Substitutions in a nanobody directed at a MutT/NUDIX family protein

Our target was a protein of the MutT/NUDIX family, or possibly one domain of it.

Target sequence: MTSKNRAALIIIDDSKILLVHRFKNGEEYYVFPGGGIEEGESVEDAATREAKEETGLDVTISKKIWENKNNDRIEYYFLVDKFSGELATEIGGPEQKTQSADNVYRLEWVVIDKIKDLKLLPEEIKLKLLKNYQSGSLV

The binder was a nanobody of 117 residues, numbered here sequentially along the chain, without an antibody numbering scheme.

Starting nanobody: QVQLVESGGGLVQSGDSLRLSCTASGRTSDIALMGWYRQAPGKRRELVADISSSGNIDYADSVKGRFTISRDNTKDTVYLQMNSLKPEDTAVYYCNAVTRLSIRFYWGKGTQVTVSS

Co-folded model of the target and the binder:
């Protein structure tokens, strides 16, 4: 069985990164904003669409910076060059309507130096983010 | 603690190949990522390629299709096969490793690659 490939965004403002903070079934963790790539949609178009849907922001993609193979899907990570607009007060798309005490989503600007102490998934991308931020290679 | 030792650099001509190796020693079981960065004079350090313990690989656009990263887990060694070398690839190449349980970054001392036209 295959699931849709995913486009996700690395949106950095100063020393902070925009993440989705989740509480789901008693578990607290963070993920990168993003979502599934639709049929006939380029990976770059999916990233721009998902940024608008998930965060409310209009983004300019700098480049596809990482890929992560997860079982039978590929997750593409896009470094954002610029963004504009106001951060959404609600996460868009189907997940917005499923919030409950056991399934909560929130957008947060998180100081990058603090993410090592957070459960940010996927872990391999968390490590790449920290590595490239510390080395000065993320710009 | 982890120590990284690079080898395989040298002076070659445009179009040649080189193979870099990086051997990790010390407390290597916690390594989650290994990879290669490079720095040319007057430029910032940039990612070339990395490989995770699960086999996920990333390349910089400038080397994709010409360079191949691979890993030998039995020797804690990562290789960078560099084909079709160009003068623009001239740089010091640094091995890097990241540990998972106590997130730490380790760097080798680097190995010089010089590509003449």
């Amino acid at each position: 069985m295959t699931s849709k490939n995913r486009a996700a965004l690395i949106i950095i403002d100063d020393s902070k990164i925009l993440l989705v903070h989740r509480f789901k079934n008693g578990e607290e963790y963070y993920v990168f904003p993003g979502g599934g790539i639709e049929e006939g949609e380029s990976v770059e178009d999916a990233a721009t669409r998902e940024a608008k849907e998930e965060t409310g922001l209009d983004v300019t993609i700098s480049k596809k910076i990482w890929e992560n193979k997860n079982n039978d899907r590929i997750e593409y990570y896009f470094l954002v060059d610029k963004f504009s607009g106001e951060l959404a007060t609600e996460i868009g798309g189907p997940e917005q309507k499923t919030q409950s005490a056991d399934n909560v989503y929130r957008l947060e600007w998180v100081v990058i130096d603090k993410i090592k102490d957070l459960k940010l998934l996927p872990e391999e991308i968390k490590l790449k983010l920290l590595k490239n931020y510390q080395s000065g290679s993320l710009v | 603690q982890v120590q990284l030792v690079e080898s395989g650099g040298g002076l070659v001509q445009s179009g040649d190949s080189l193979r870099l190796s990086c051997t990790a020693s010390g407390r290597t079981s916690d390594i989650a990522l290994m990879g290669w960065y490079r720095q040319a004079p007057g430029k910032r350090r940039e990612l070339v390629a990395d490989i995770s313990s699960s086999g996920n690989i990333d390349y910089a656009d400038s080397v994709k299709g010409r360079f191949t990263i691979s890993r030998d887990n039995t020797k804690d060694t990562v290789y960078l096969q560099m084909n079709s070398l160009k003068p623009e690839d001239t740089a010091v190449y640094y091995c890097n490793a990241v540990t998972r349980l106590s997130i730490r970054f380790y760097w080798g001392k680097g190995t010089q690659v010089t590509v003449s036209s």

The site lay mainly on the target's C-terminal helical region, where E123, E124, K128 and K131 offered charges and L127 and L130 a nonpolar patch. Beside it ran a strand carrying W66 through K69. All the structures and outcomes you will meet were computed, and none was measured. Each mutant was compared with the parent, meaning the best design up to that point.

Mutant 1. I'd call F105W a heavy loser for predicted binding to the target. In the parent, this CDR3 phenylalanine rested against the target's L130, K131 and Q134. With tryptophan, no reliable complex could be modelled. The larger ring may have fitted poorly against the helix, though there were no new contacts to inspect.

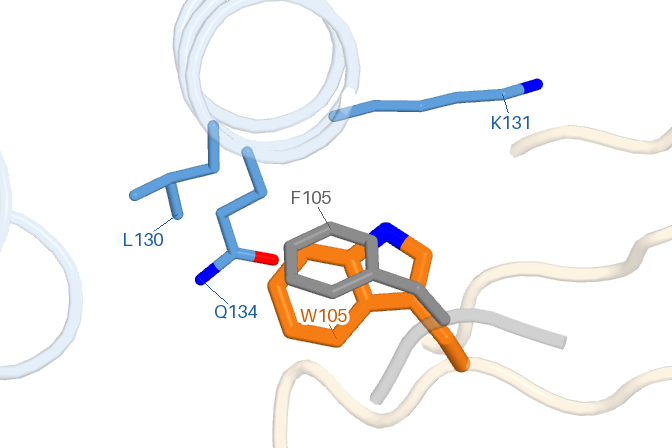
F105W beside the target's L130, K131 and Q134, with the old side chain in gray, the new one in orange and target residues in blue. The close-ups each come from a single predicted structure, whose polar contacts are dashed; the text goes by what most predictions agree on, which may be fewer bonds.

Mutant 2. With D58R, the modelled association with the target deteriorated sharply. D58, in CDR2, had touched the target's W66, hydrogen-bonded to the backbone of E67 and formed a salt bridge with K128. The mutant had no dependable docking arrangement. Arginine probably turned the attraction to K128 into repulsion, and its side chain could not accept a hydrogen bond as aspartate could.

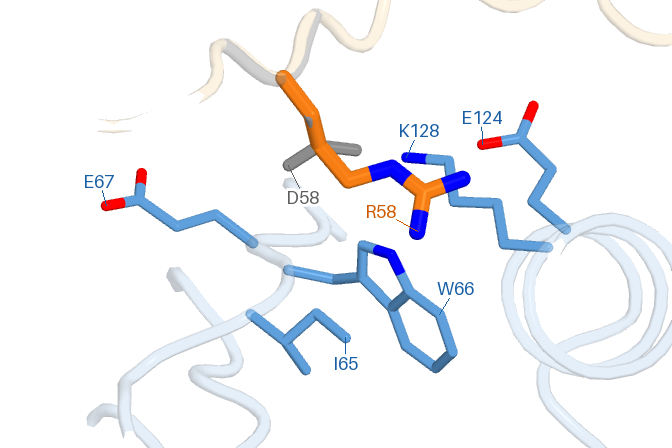
D58R laid onto the parent's pose, near the target's W66, E67 and K128.

Mutant 3. The prediction for S52A suggested better binding. This CDR2 serine had both hydrogen-bonded to the target's E124 and packed against it; alanine kept only the packing. Elsewhere, the binder's framework R44 gained a hydrogen bond to the backbone of the target's V139. The hydroxyl thus appeared dispensable, perhaps because the binder's S54 and N56 also served E124. S52A was carried forward.

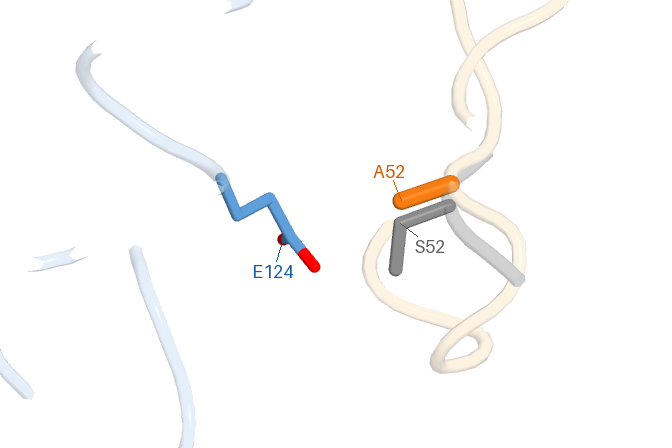
S52A next to the target's E124.

Mutant 4. When we put R100N into the binder, predicted affinity fell. The CDR3 arginine had lain against the target's E123, whereas asparagine touched L127 instead. I'd infer that a long, positive side chain suited the acidic E123, and that a short polar amide against a leucine was a poor exchange.

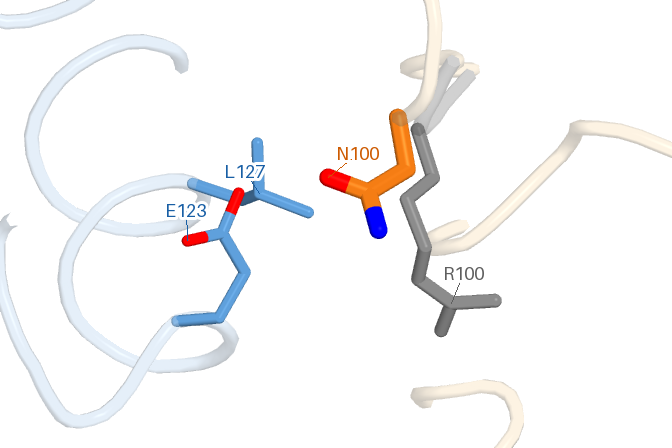
R100N with the target's E123 and L127.

Mutant 5. When D58K was applied, contact with the target was expected to weaken greatly. The aspartate's links to the target's W66, E67 and K128 gave way to a complex that could not be placed with confidence. Lysine echoed arginine, supporting the idea that positive charge was unwelcome opposite K128.

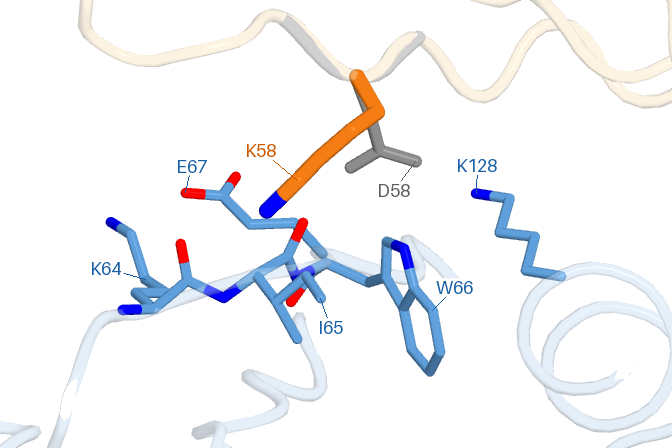
D58K superimposed on the parent's pose, with the target's W66, E67 and K128.

Mutant 6. I'd call S53D+L101R a winner for predicted binding. Neither S53 in CDR2 nor L101 in CDR3 had touched the target consistently. R101 still did not, and D53 sat near the like charge of the target's E124, which would normally be unfavorable. The contacts did not explain the gain, and neither substitution was tried alone. Both entered the parent, joining S52A.

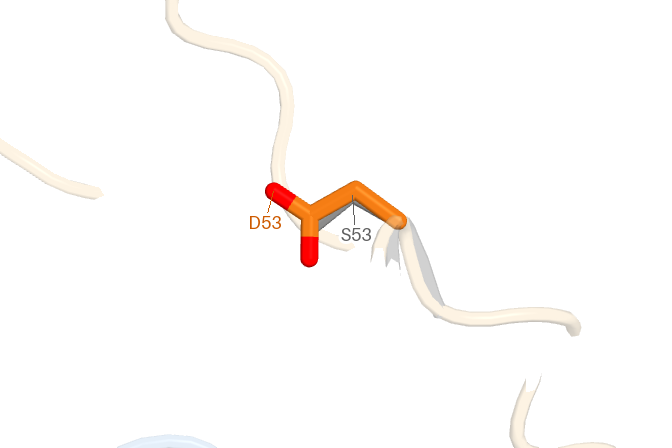
The S53D substitution, with no target residue near enough to be drawn.

Mutant 7. With V98T+F105W, the computed association deteriorated badly. In CDR3, V98 had leaned on the target's K131, while the more polar threonine met L127. W105 kept the phenylalanine's partners, L130, K131 and Q134, and also reached K116, but the binder's framework Y37 lost its packing against the target's S135. Since F105W had already fared badly alone, it was the likelier culprit, and the effect of V98T remained unknown.

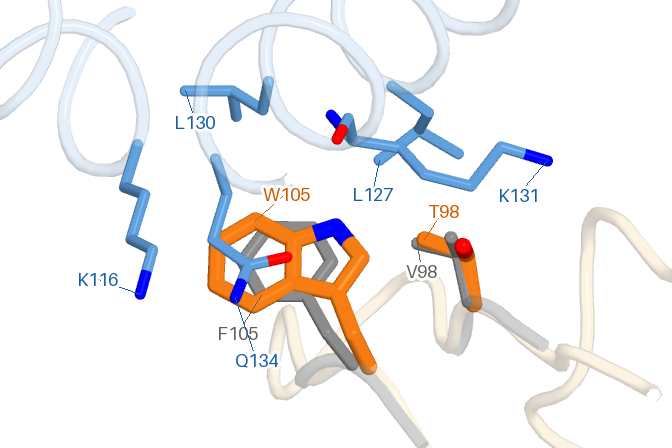
V98T+F105W among the target's K116, L127, L130, K131 and Q134.

Mutant 8. Modelling L33F suggested essentially unchanged binding. The CDR1 leucine had nestled against the target's L127 and K128, and phenylalanine extended this to E124 and K131. Meanwhile, the binder's Y37 traded packing on K131 for a hydrogen bond, and its N56 lost hydrogen bonds to the target's N68 and the K69 backbone. Gains on the helix plausibly cancelled losses on the strand. The parent kept its leucine.

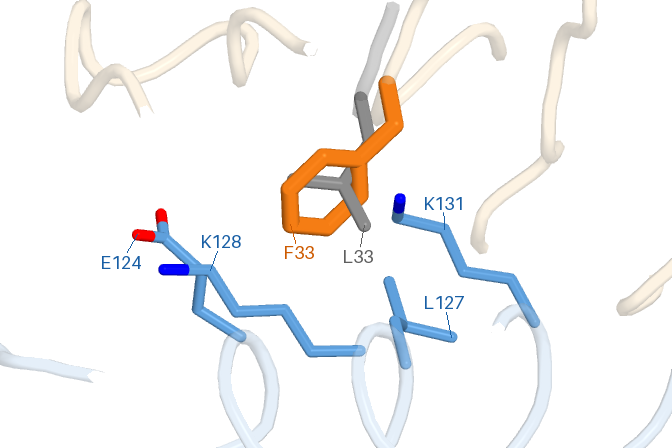
L33F facing the target's E124, L127, K128 and K131.

Mutant 9. When we put S54K into the binder, computed affinity dropped. The CDR2 serine had hydrogen-bonded to the target's E124. You might expect lysine to pair with that glutamate, but it found no stable partner. The binder's N56 also lost its bond to the target's K69 backbone, and D58 let go of W66 and the E67 backbone. The long side chain may have unsettled the loop's fit against the strand.

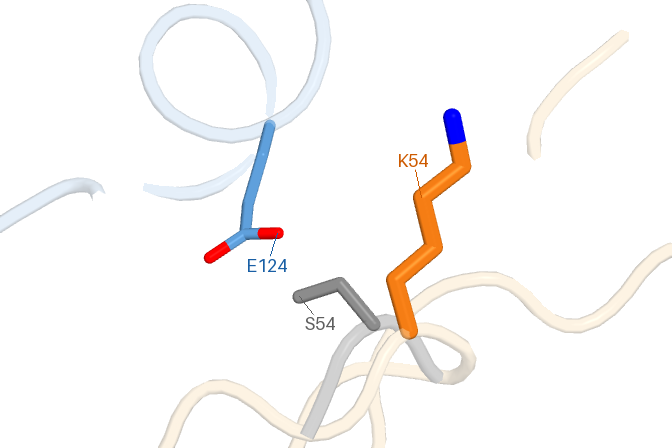
S54K and the target's E124.

Mutant 10. When D50Y+F105P was applied, predicted contact with the target weakened severely. D50, in CDR2, had formed a salt bridge with the target's K131, and F105 had covered L130, K131 and Q134. No trustworthy complex emerged. Tyrosine removed the charge, while proline removed the aromatic ring and constrained the backbone, so either could have been responsible.

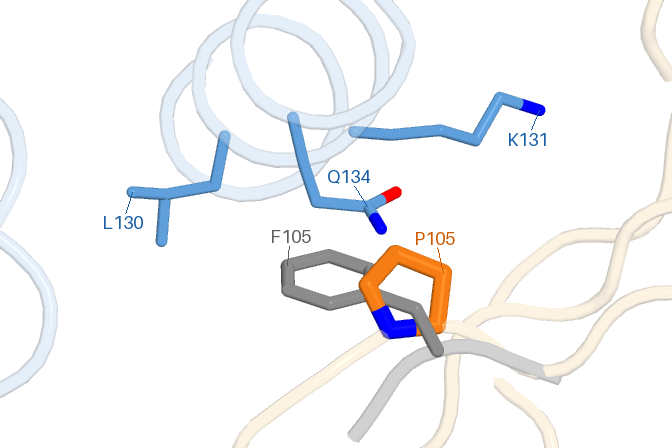
F105P from the double mutant, placed on the parent's pose beside the target's L130, K131 and Q134.

Mutant 11. I'd call D58E a loser for predicted binding. Glutamate kept the salt bridge to the target's K128, which the binder's D50 now joined. However, a hydrogen bond to W66 replaced the packing on that residue and the bond to the E67 backbone, and the binder's N56 lost hold of N68 and K69. Keeping the charge seemed less costly than reversing it, but the extra methylene apparently spoiled the fit along the strand.

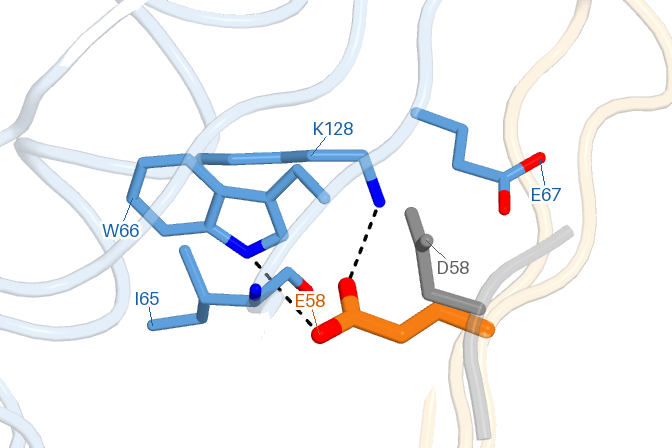
D58E with the target's W66, E67 and K128.

Mutant 12. With N96K+F105T, the modelled association deteriorated drastically. Both original CDR3 residues had pressed against the target's K131, with F105 also touching L130 and Q134. The mutant's position on the target was left uncertain. Lysine would bring positive charge next to K131, and threonine would cover much less of the helix, but their effects could not be separated.

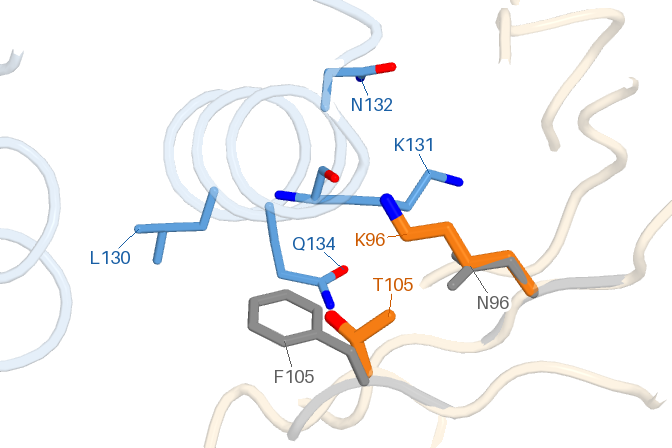
N96K+F105T overlaid on the parent's pose, near the target's L130, K131, N132 and Q134.

Mutant 13. The prediction for L33K+D58L suggested far poorer binding. L33 had packed against the target's L127 and K128, while D58 had linked K128 with W66 and E67. No convincing complex was obtained. The pair likely put a positive charge near K128 while removing its acidic partner, though neither substitution could be blamed individually.

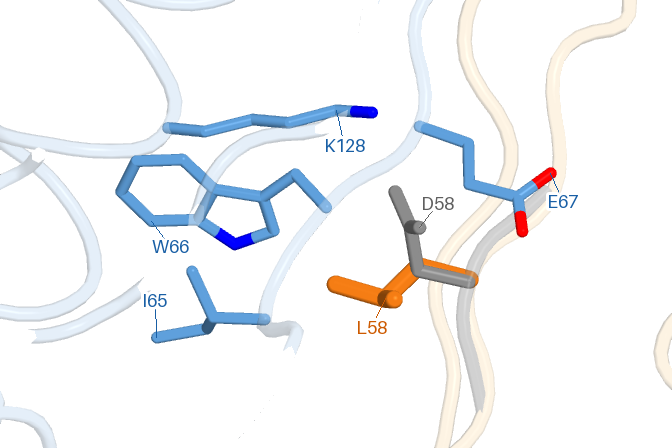
D58L from the double mutant, set on the parent's pose with the target's W66, E67 and K128.

Mutant 14. When we put D50N into the binder, expected affinity fell steeply. Aspartate had paired with the target's K131, and with asparagine the nanobody could no longer be docked reliably. Because the two side chains are nearly the same size, this pointed to the negative charge itself as the thing that mattered.

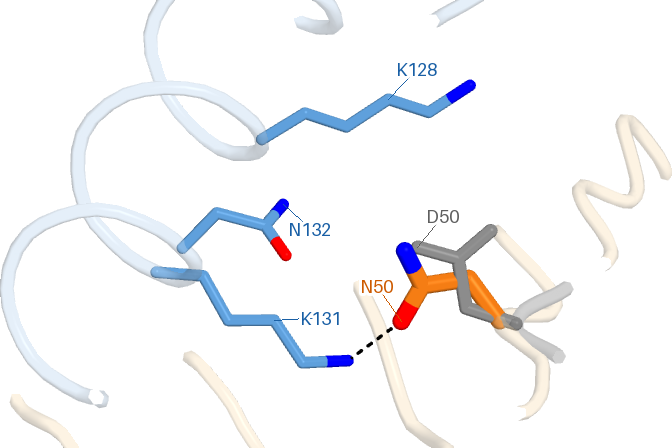
D50N near the target's K128, K131 and N132.

Mutant 15. When L33I was applied, contact with the target was predicted to strengthen. Isoleucine retained leucine's packing against the target's L127 and K128 and added K131, while the binder's Y37 gained a hydrogen bond to K131. Phenylalanine had made those gains too, but at the expense of N56's bonds to the strand. The compact, branched isoleucine seemed to fill the space without that cost, and it was kept.

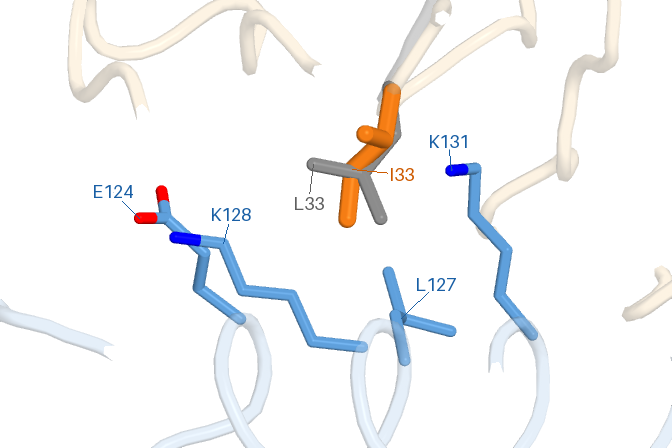
L33I beside the target's E124, L127, K128 and K131.

The best design overall was therefore L33I+S52A+S53D+L101R. Its modelled interface was confident and its predicted binding far better than the starting nanobody's, although real binding remained untested.

Final nanobody: QVQLVESGGGLVQSGDSLRLSCTASGRTSDIAIMGWYRQAPGKRRELVADIADSGNIDYADSVKGRFTISRDNTKDTVYLQMNSLKPEDTAVYYCNAVTRRSIRFYWGKGTQVTVSS

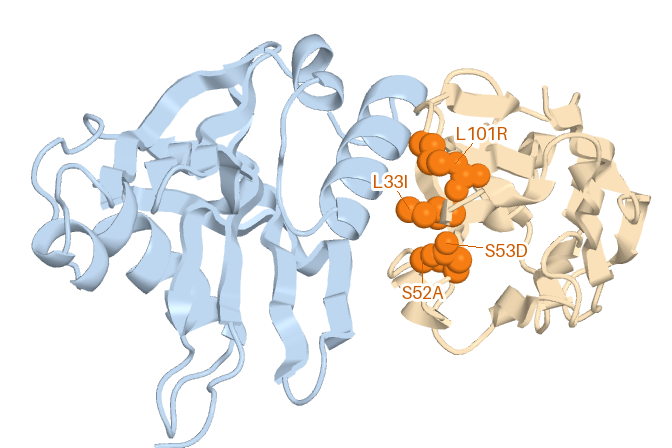
The whole final complex, with the target in pale blue, the binder in pale orange and the side chains at the substituted positions as orange spheres.

So what did this target want? Above all, the predictions favored acidic partners for its helix lysines: the binder's D50 for K131, and D58 for K128, where aspartate's short reach also suited the strand. They favored nonpolar cover for the target's L127, L130 and lysine stems, with isoleucine at binder position 33 and phenylalanine at 105, supported by V98 and I103. Near the target's E124 they preferred small residues, A52 and S54, and opposite E123 they preferred R100. The binder's N56 held the strand, while framework residues Y37, R44 and W107 met the helix end and tail, though none of these was varied. D53 and R101 helped only as an unexplained pair, as far as we could tell.

The predictions argued against neutralizing the binder's D50, reversing or lengthening D58, enlarging F105 to tryptophan, placing lysine at 54, or shortening R100 to asparagine. Added contacts on the helix appeared most useful when CDR2 kept its hydrogen bonds to the neighboring strand.